# Substitutions in a minibinder against MraZ

A tryptophan on a loop of the bacterial transcriptional regulator MraZ offered a broad aromatic surface to a 74-residue minibinder. The binder's first helix ran past that loop, and its second lay along a neighbouring loop.

Target sequence: MERFLGRHPKKIDAKGRVSIPAPFRAVLAHDGFEGLFCVRALWEPAVEAGGNALIAQIDAAVSGYDGFSPEHLHLAATLMGAGDTLSIDGEGRIVVPDWIREAAGITDEIVFVGLGQKFQFWAPEAFKAFEAKARAAAAELLARGREVRT

Starting binder: SVEERIREELRRLELAQEYIRDTFEQRVLWEIANDPNFDAEKLRERLRELERLMRLLARSAARRIAAIIEEARQ

A model of the two together, with the target as the first chain:
């Protein structure tokens, strides 16, 4: 099991902790990263999270350019400077830091959204609104992207 | 071995391109959902930037692979 999949709502407890969904903990255990790597999503009001697979993608992207443009340097600085590693306790919970709450507008519940090699933290209402608008747009964009490549 | 080094460079290129492509999709989906002025010209600009970034990654990988081959000839 090596893919983060599905939507998993979880409540934050009185001590500011949230359980990582059991399917996601299984993927993290296979991945082998100690803890949970988190970084602000570049565009959406969400936080990206994962383990070694996510870190490997970011490292490959940042270090994969040898003629830096201003856009590439900005991407590298944003991704490398904003990451944080959270401890996962013996019951599979993390303490949700203030920067995640602020970045994603999270108060008392997180929707964990699987994206394959990574997942995201969302506030429930923000995710519902985004998903409603983006689903139709994604299909249209992918069709247009294929046309441009021909 | 030389073969192993080349395979690793190709694997890293695939990882980088997948990340950049996913990031591009996330960006455009966000902009369409939240910028009422997002239009076909803005989409074309984003696609040109994606194409440029993909080419830069491929060129960098090719240079590193060429260096691996040249080192092995010595």
């Amino acid at each position: 099991m090596e893919r983060f999949l599905g939507r998993h709502p979880k409540k934050i407890d009185a001590k500011g902790r949230v359980s990582i969904p059991a399917p996601f903990r299984a993927v993290l255990a296979h991945d082998g990263f100690e803890g949970l790597f988190c970084v602000r999503a570049l565009w959406e009001p969400a936080v990206e999270a994962g383990g070694n697979a996510l870190i490997a993608q970011i490292d490959a992207a940042v270090s994969g350019y040898d003629g830096f443009s201003p856009e590439h340097l900005h991407l590298a600085a944003t991704l490398m400077g904003a990451g944080d590693t959270l401890s996962i306790d013996g019951e599979g919970r993390i303490v949700v830091p203030d920067w995640i709450r602020e970045a994603a507008g999270i108060t008392d519940e997180i929707v964990f959204v699987g994206l394959g090699q990574k997942f995201q933290f969302w506030a429930p209402e923000a995710f519902k609104a985004f998903e409603a608008k983006a689903r139709a747009a994604a299909a249209e964009l992918l069709a247009r992207g294929r046309e441009v490549r021909t | 071995s030389v073969e192993e080094r080349i395979r690793e460079e190709l694997r890293r290129l695939e990882l980088a391109q997948e990340y950049i492509r996913d990031t591009f999709e996330q960006r455009v989906l966000w902009e369409i959902a939240n910028d009422p002025n997002f239009d076909a010209e803005k989409l074309r600009e984003r696609l040109r930037e994606l194409e440029r970034l993909m080419r830069l990654l491929a060129r960098s990988a090719a240079r590193r692979i060429a260096a691996i081959i040249e080192e092995a000839r010595q």

All structures and binding effects here were computed and would need experimental confirmation. In each round, a script made substitutions in the parent, meaning the best design so far.

## Round 1: E18->D + R64->N

The E18->D + R64->N variant's predicted affinity sank far below the parent's. Binder E18, in helix 1, had hydrogen-bonded to target Q57, while binder R64, in helix 2, had only grazed target S63 and G64. Both replacements shortened the side chain, and one removed a positive charge. The variant could not be placed reliably on the target, so the cause remained unclear.

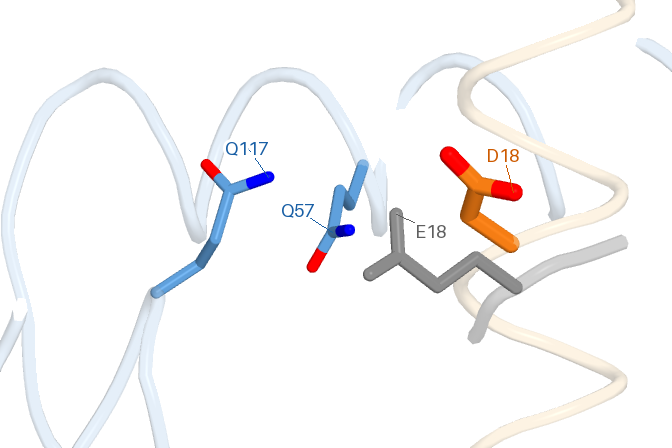
E18->D near target Q57 and Q117, with the old side chain gray, the new one orange and target residues blue. The close-ups each come from a single predicted structure, whose polar contacts are dashed; only those that persist from model to model count as bonds in the text.

## Round 2: L29->F + A33->S

According to the prediction, L29->F + A33->S made the binder worse at holding the target. In helix 1, the new F29 still rested on target F130, but S33 kept only target K133, whereas alanine had also reached F130. Binder Q26 lost its hydrogen bonds to target E44 and K118. A bulky ring or a polar hydroxyl may have disturbed the fit around F130, though neither was tried alone.

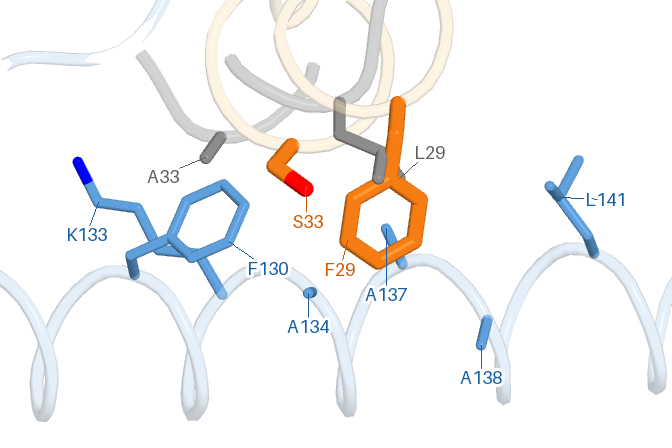
L29->F + A33->S beside target F130, K133 and A137.

## Round 3: R52->I

The computed effect of R52->I on binding was a reduction. From helix 2, the arginine had formed a salt bridge with target E71, whereas isoleucine made no lasting contact. This suggested that the position needed both reach and positive charge.

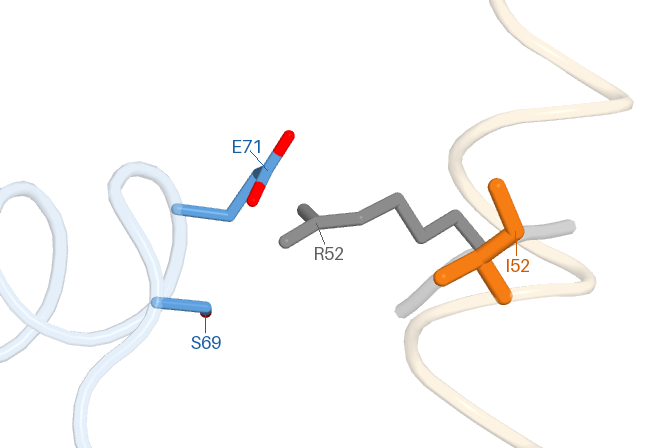
R52->I near target S69 and E71.

## Round 4: L53->K + L57->I

Where L53->K + L57->I was made, predicted affinity was roughly preserved. Both helix 2 leucines had leaned on target Y65. Afterwards, K53 lay against target E71 and I57 kept only target G64. A lysine near a glutamate may have offset the lost hydrophobic contact, although no salt bridge formed. The parent was retained.

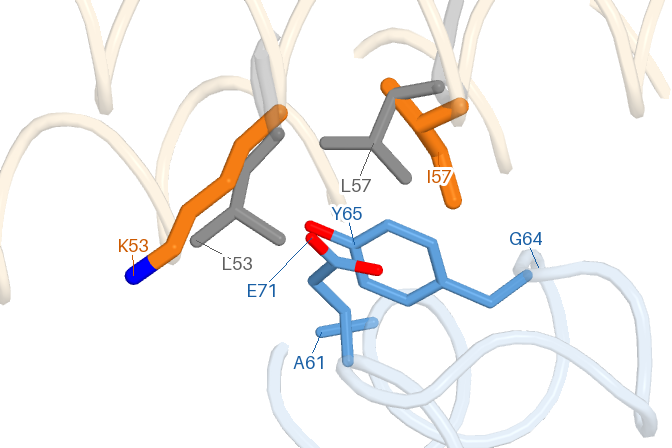
L53->K + L57->I near target G64, Y65 and E71.

## Round 5: L29->P + I32->L

The L29->P + I32->L variant's modelled affinity stayed about level with the parent's. Binder P29 still met target F130, and L32 covered target A137 and L141 as isoleucine had. Proline usually strains a helix, but here the preserved nonpolar contacts apparently sufficed. The pair was not kept.

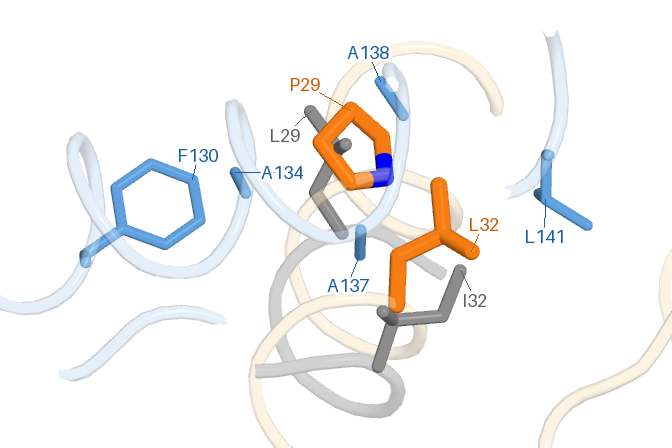
L29->P + I32->L facing target F130, A137 and L141.

## Round 6: L43->S

The prediction made the L43->S binder neither better nor worse at holding the target. This helix 2 leucine had merely brushed target L141, and serine made no consistent contact. There was probably little to lose at this edge, and the parent stood.

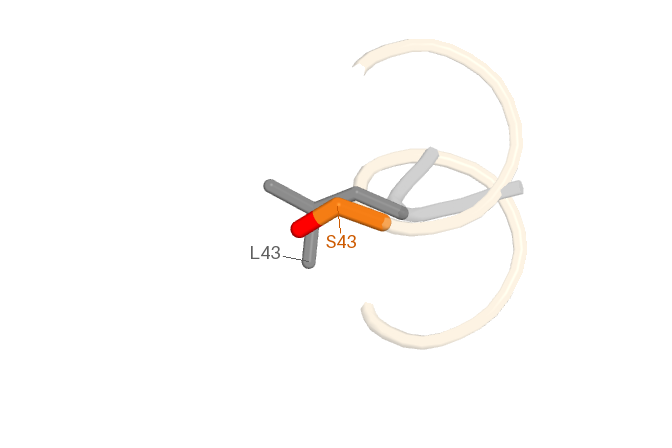
L43->S, with the old binder laid onto the new pose and no target residue close enough to draw.

## Round 7: F24->Y

The predicted effect of F24->Y, judged against the parent, was an improvement. The helix 1 phenylalanine had lacked a regular partner, and tyrosine only just reached target E71. Elsewhere, the backbone of binder T23 gained a hydrogen bond to target W43, binder L53 settled against E71, and binder E49 no longer sat close to that like charge.

The added hydroxyl may have suited the polar surroundings and shifted how the binder sat, but its own faint contact did not explain the gain. This variant became the parent.

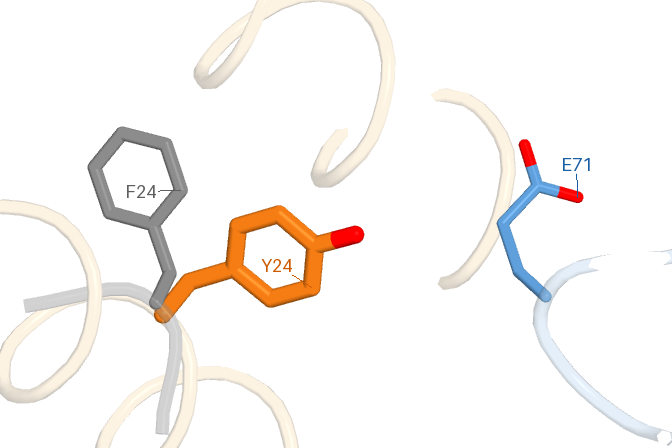
F24->Y near target E71.

## Round 8: I20->V + Q26->N

With I20->V + Q26->N, computed affinity slipped. Each substitution took one carbon from a helix 1 side chain. Binder I20 had rested on target A61, which valine scarcely reached. Binder Q26 had hydrogen-bonded to target E44, E48 and K118, while asparagine retained only E44. The bond from binder T23 to target W43 also disappeared. Lost reach was a plausible cause, at either position or both.

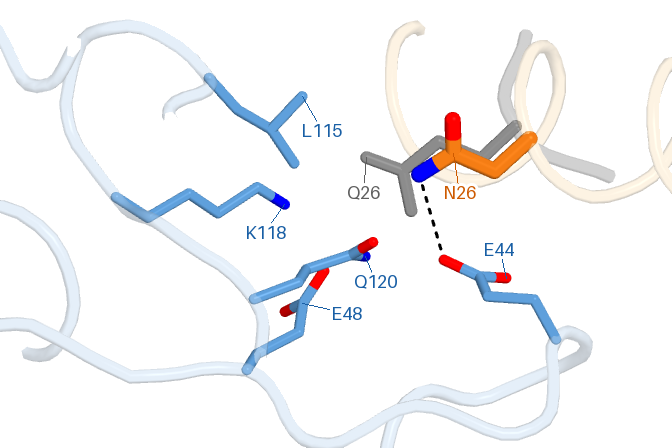
Q26->N among target E44, E48, L115 and K118.

## Round 9: D22->S

The D22->S variant's predicted affinity remained close to the parent's. The helix 1 aspartate had no stable partner, whereas serine hydrogen-bonded to target K118. Meanwhile, binder T23 lost its backbone bond to target W43. A new hydrogen bond often yields little because it replaces one to water, and this substitution was not carried forward.

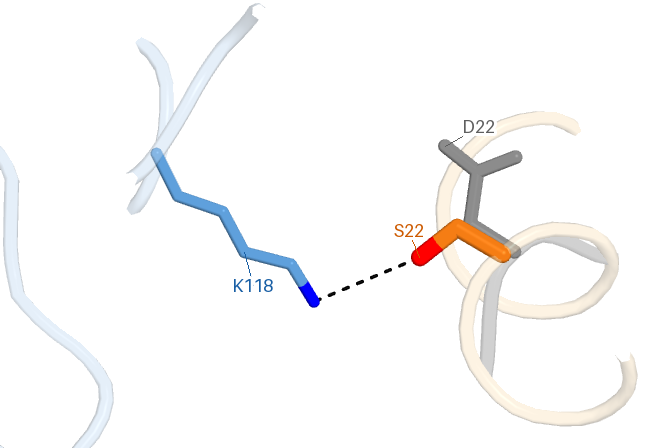
D22->S beside target K118.

## Round 10: E49->Q

In the prediction, E49->Q left the binder worse at holding the target. In this parent, the helix 2 glutamate had no persistent target contact, and glutamine barely reached target E71. Over on helix 1, Q26 lost its hydrogen bonds to target E44 and E48. Removing a negative charge near E71 might have been expected to help, and the local contacts did not explain the decline.

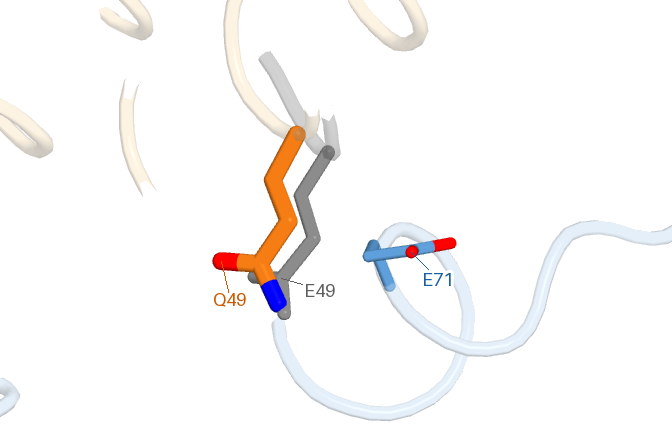
E49->Q near target E71.

## Round 11: R27->G

The modelled effect of R27->G on binding was neutral. The helix 1 arginine had lain against target W43, while glycine hardly touched W43 or E44. Binder Y24 now met W43 instead, T23 met target L42, and Y19 hydrogen-bonded to target E48. In exchange, binder T23 lost its bond to W43, and Q26 lost its bonds to E44 and E48. These shifts seemed to cancel, and the parent was unchanged.

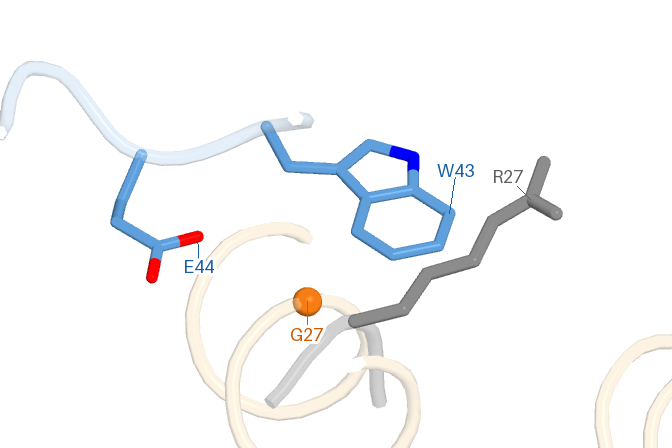
R27->G beside target W43 and E44.

## Round 12: Q26->M + R27->G

Where Q26->M + R27->G was made, predicted affinity climbed. Binder M26 gave up glutamine's hydrogen bonds and nestled against target E44, L115 and F130. The new contacts of binder Y19, T23 and Y24 seen with G27 alone returned.

Because R27->G by itself had been neutral, the gain pointed to methionine, at least alongside glycine. Its long, flexible, nonpolar side chain probably suited L115 and F130 better than an amide did. Both substitutions passed into the new parent.

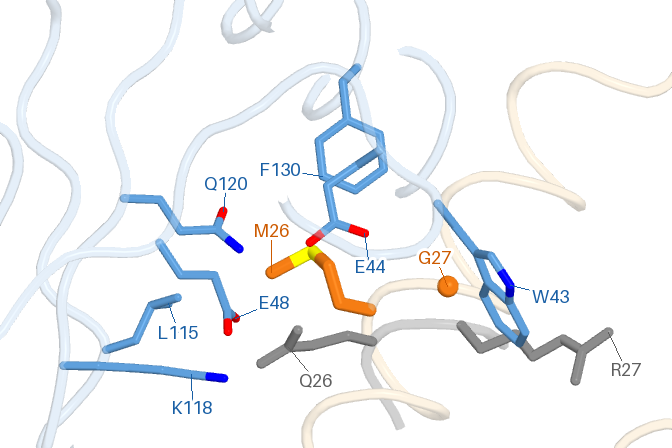
Q26->M + R27->G among target W43, E44, L115 and F130.

## Round 13: V28->I + D39->S

The V28->I + D39->S variant's computed affinity stayed about level with the parent's. Neither binder position 28 in helix 1 nor position 39 in the connecting loop engaged the target, before or after. That probably explained the lack of effect, and neither substitution was kept.

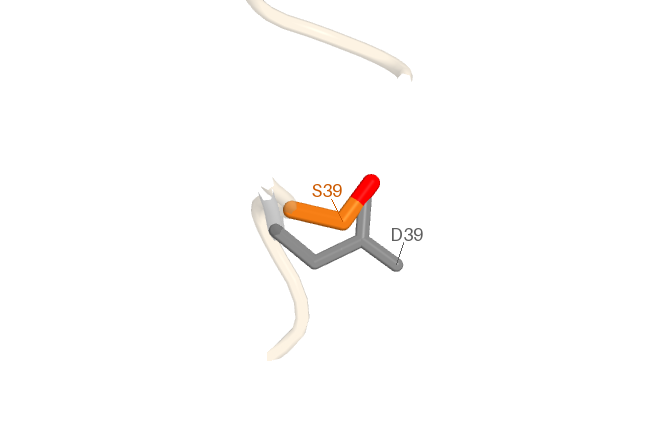
D39->S, with no target residue close enough to draw.

## Round 14: M54->L

According to the prediction, M54->L made the binder no better or worse at holding the target. One nonpolar helix 2 residue replaced another, and neither had a steady partner on MraZ. The parent stayed.

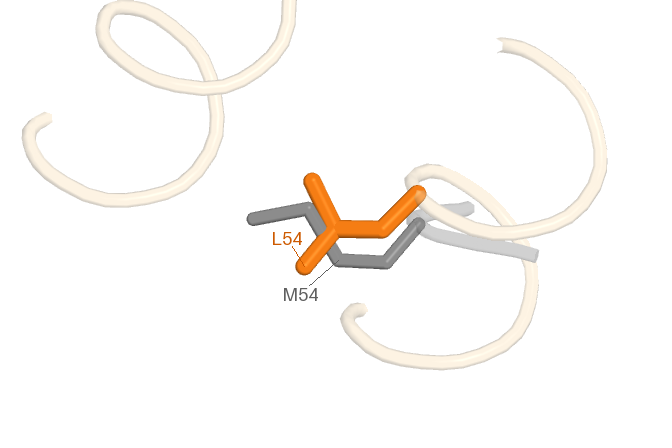
M54->L, with no target residue near enough to show.

## Round 15: E14->R + E49->Q

The predicted effect of E14->R + E49->Q was neutral. Binder position 14, in helix 1, stayed out of contact. Binder E49 had sat near the like charge of target E71 in this parent, and glutamine now rested against that residue. Binder E18 lost its bond to target Q57.

E49->Q had lowered predicted binding in round 10, so the different parent or the accompanying R14 may have mattered. The pair was not adopted.

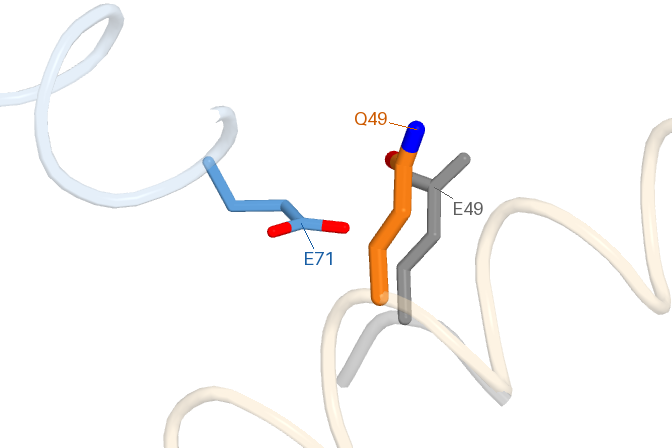
E49->Q beside target E71.

## Round 16: A58->N

With A58->N, modelled affinity was essentially preserved. Neither side chain at this helix 2 position engaged the target. Binder I20 gained contact with target Y65, and binder E18 again lost its bond to target Q57, suggesting that this bond was dispensable. The parent was retained.

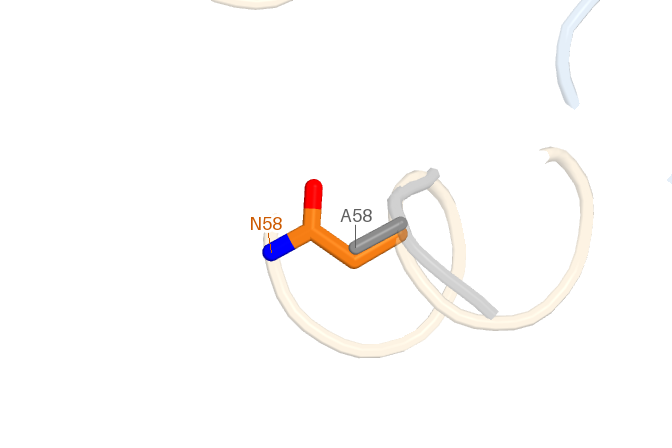
A58->N, with no target residue close enough to draw.

## Round 17: Y19->M + R64->L

The Y19->M + R64->L variant's predicted affinity fell far below the parent's. In helix 1, M19 kept tyrosine's contacts with target Q57, I58 and L79 and added A61, but lost the hydrogen bond to target E48. In helix 2, R64 had hydrogen-bonded to the backbone of target G64, which leucine only skimmed. Binder L57 also lost contact with G64.

Either lost bond could have mattered. Binder R64 was replaced in both of the large predicted declines, but never alone, so its importance remained an inference.

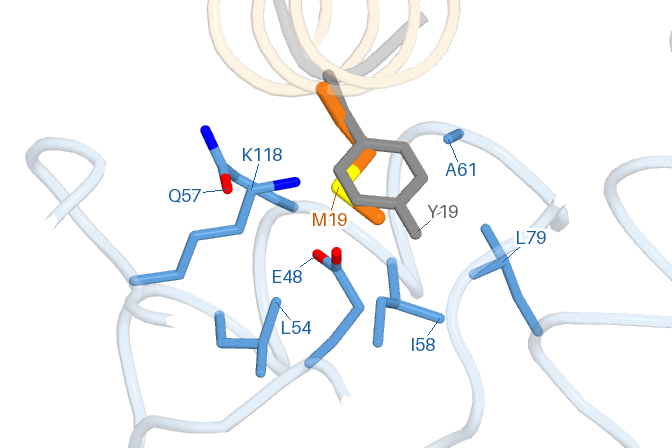
Y19->M among target E48, Q57, I58, A61 and L79.

## The final design

The best design carried F24->Y + Q26->M + R27->G. It had a confidently modelled interface and was predicted to bind far better than the start.

Final binder: SVEERIREELRRLELAQEYIRDTYEMGVLWEIANDPNFDAEKLRERLRELERLMRLLARSAARRIAAIIEEARQ

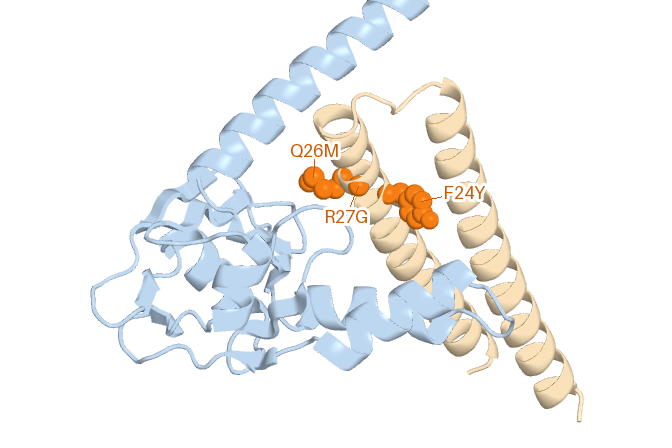
The whole final complex, with the target pale blue, the binder pale orange and side chains that differ from the start as orange spheres.

## What MraZ wanted from a binder

The predictions favored a largely nonpolar centre on helix 1. Binder M26 reached target L115 and F130, with L29 and A33 also against F130, while Y24 and W30 met target W43. Tyrosine was preferred to phenylalanine at binder position 24, and glycine was acceptable at 27. Further along the site, binder Y19 combined contact with target I58 and L79 with a hydrogen bond to E48.

Around that centre, the predictions favored positive charge facing acidic residues, most clearly binder R52 opposite target E71. Binder R12 and R63 paired with target D59 and D66, although they, like W30, were never varied.

The predictions argued against R52->I and gave no reason to neutralize binder E49. They also disfavored shortening binder positions 18 and 64 together, shortening 20 and 26 together, and the pairs L29->F + A33->S and Y19->M + R64->L, which made keeping Y19 and R64 the cautious choice. Substitutions away from the interface, at binder positions 28, 39, 54 and 58, offered no predicted gain.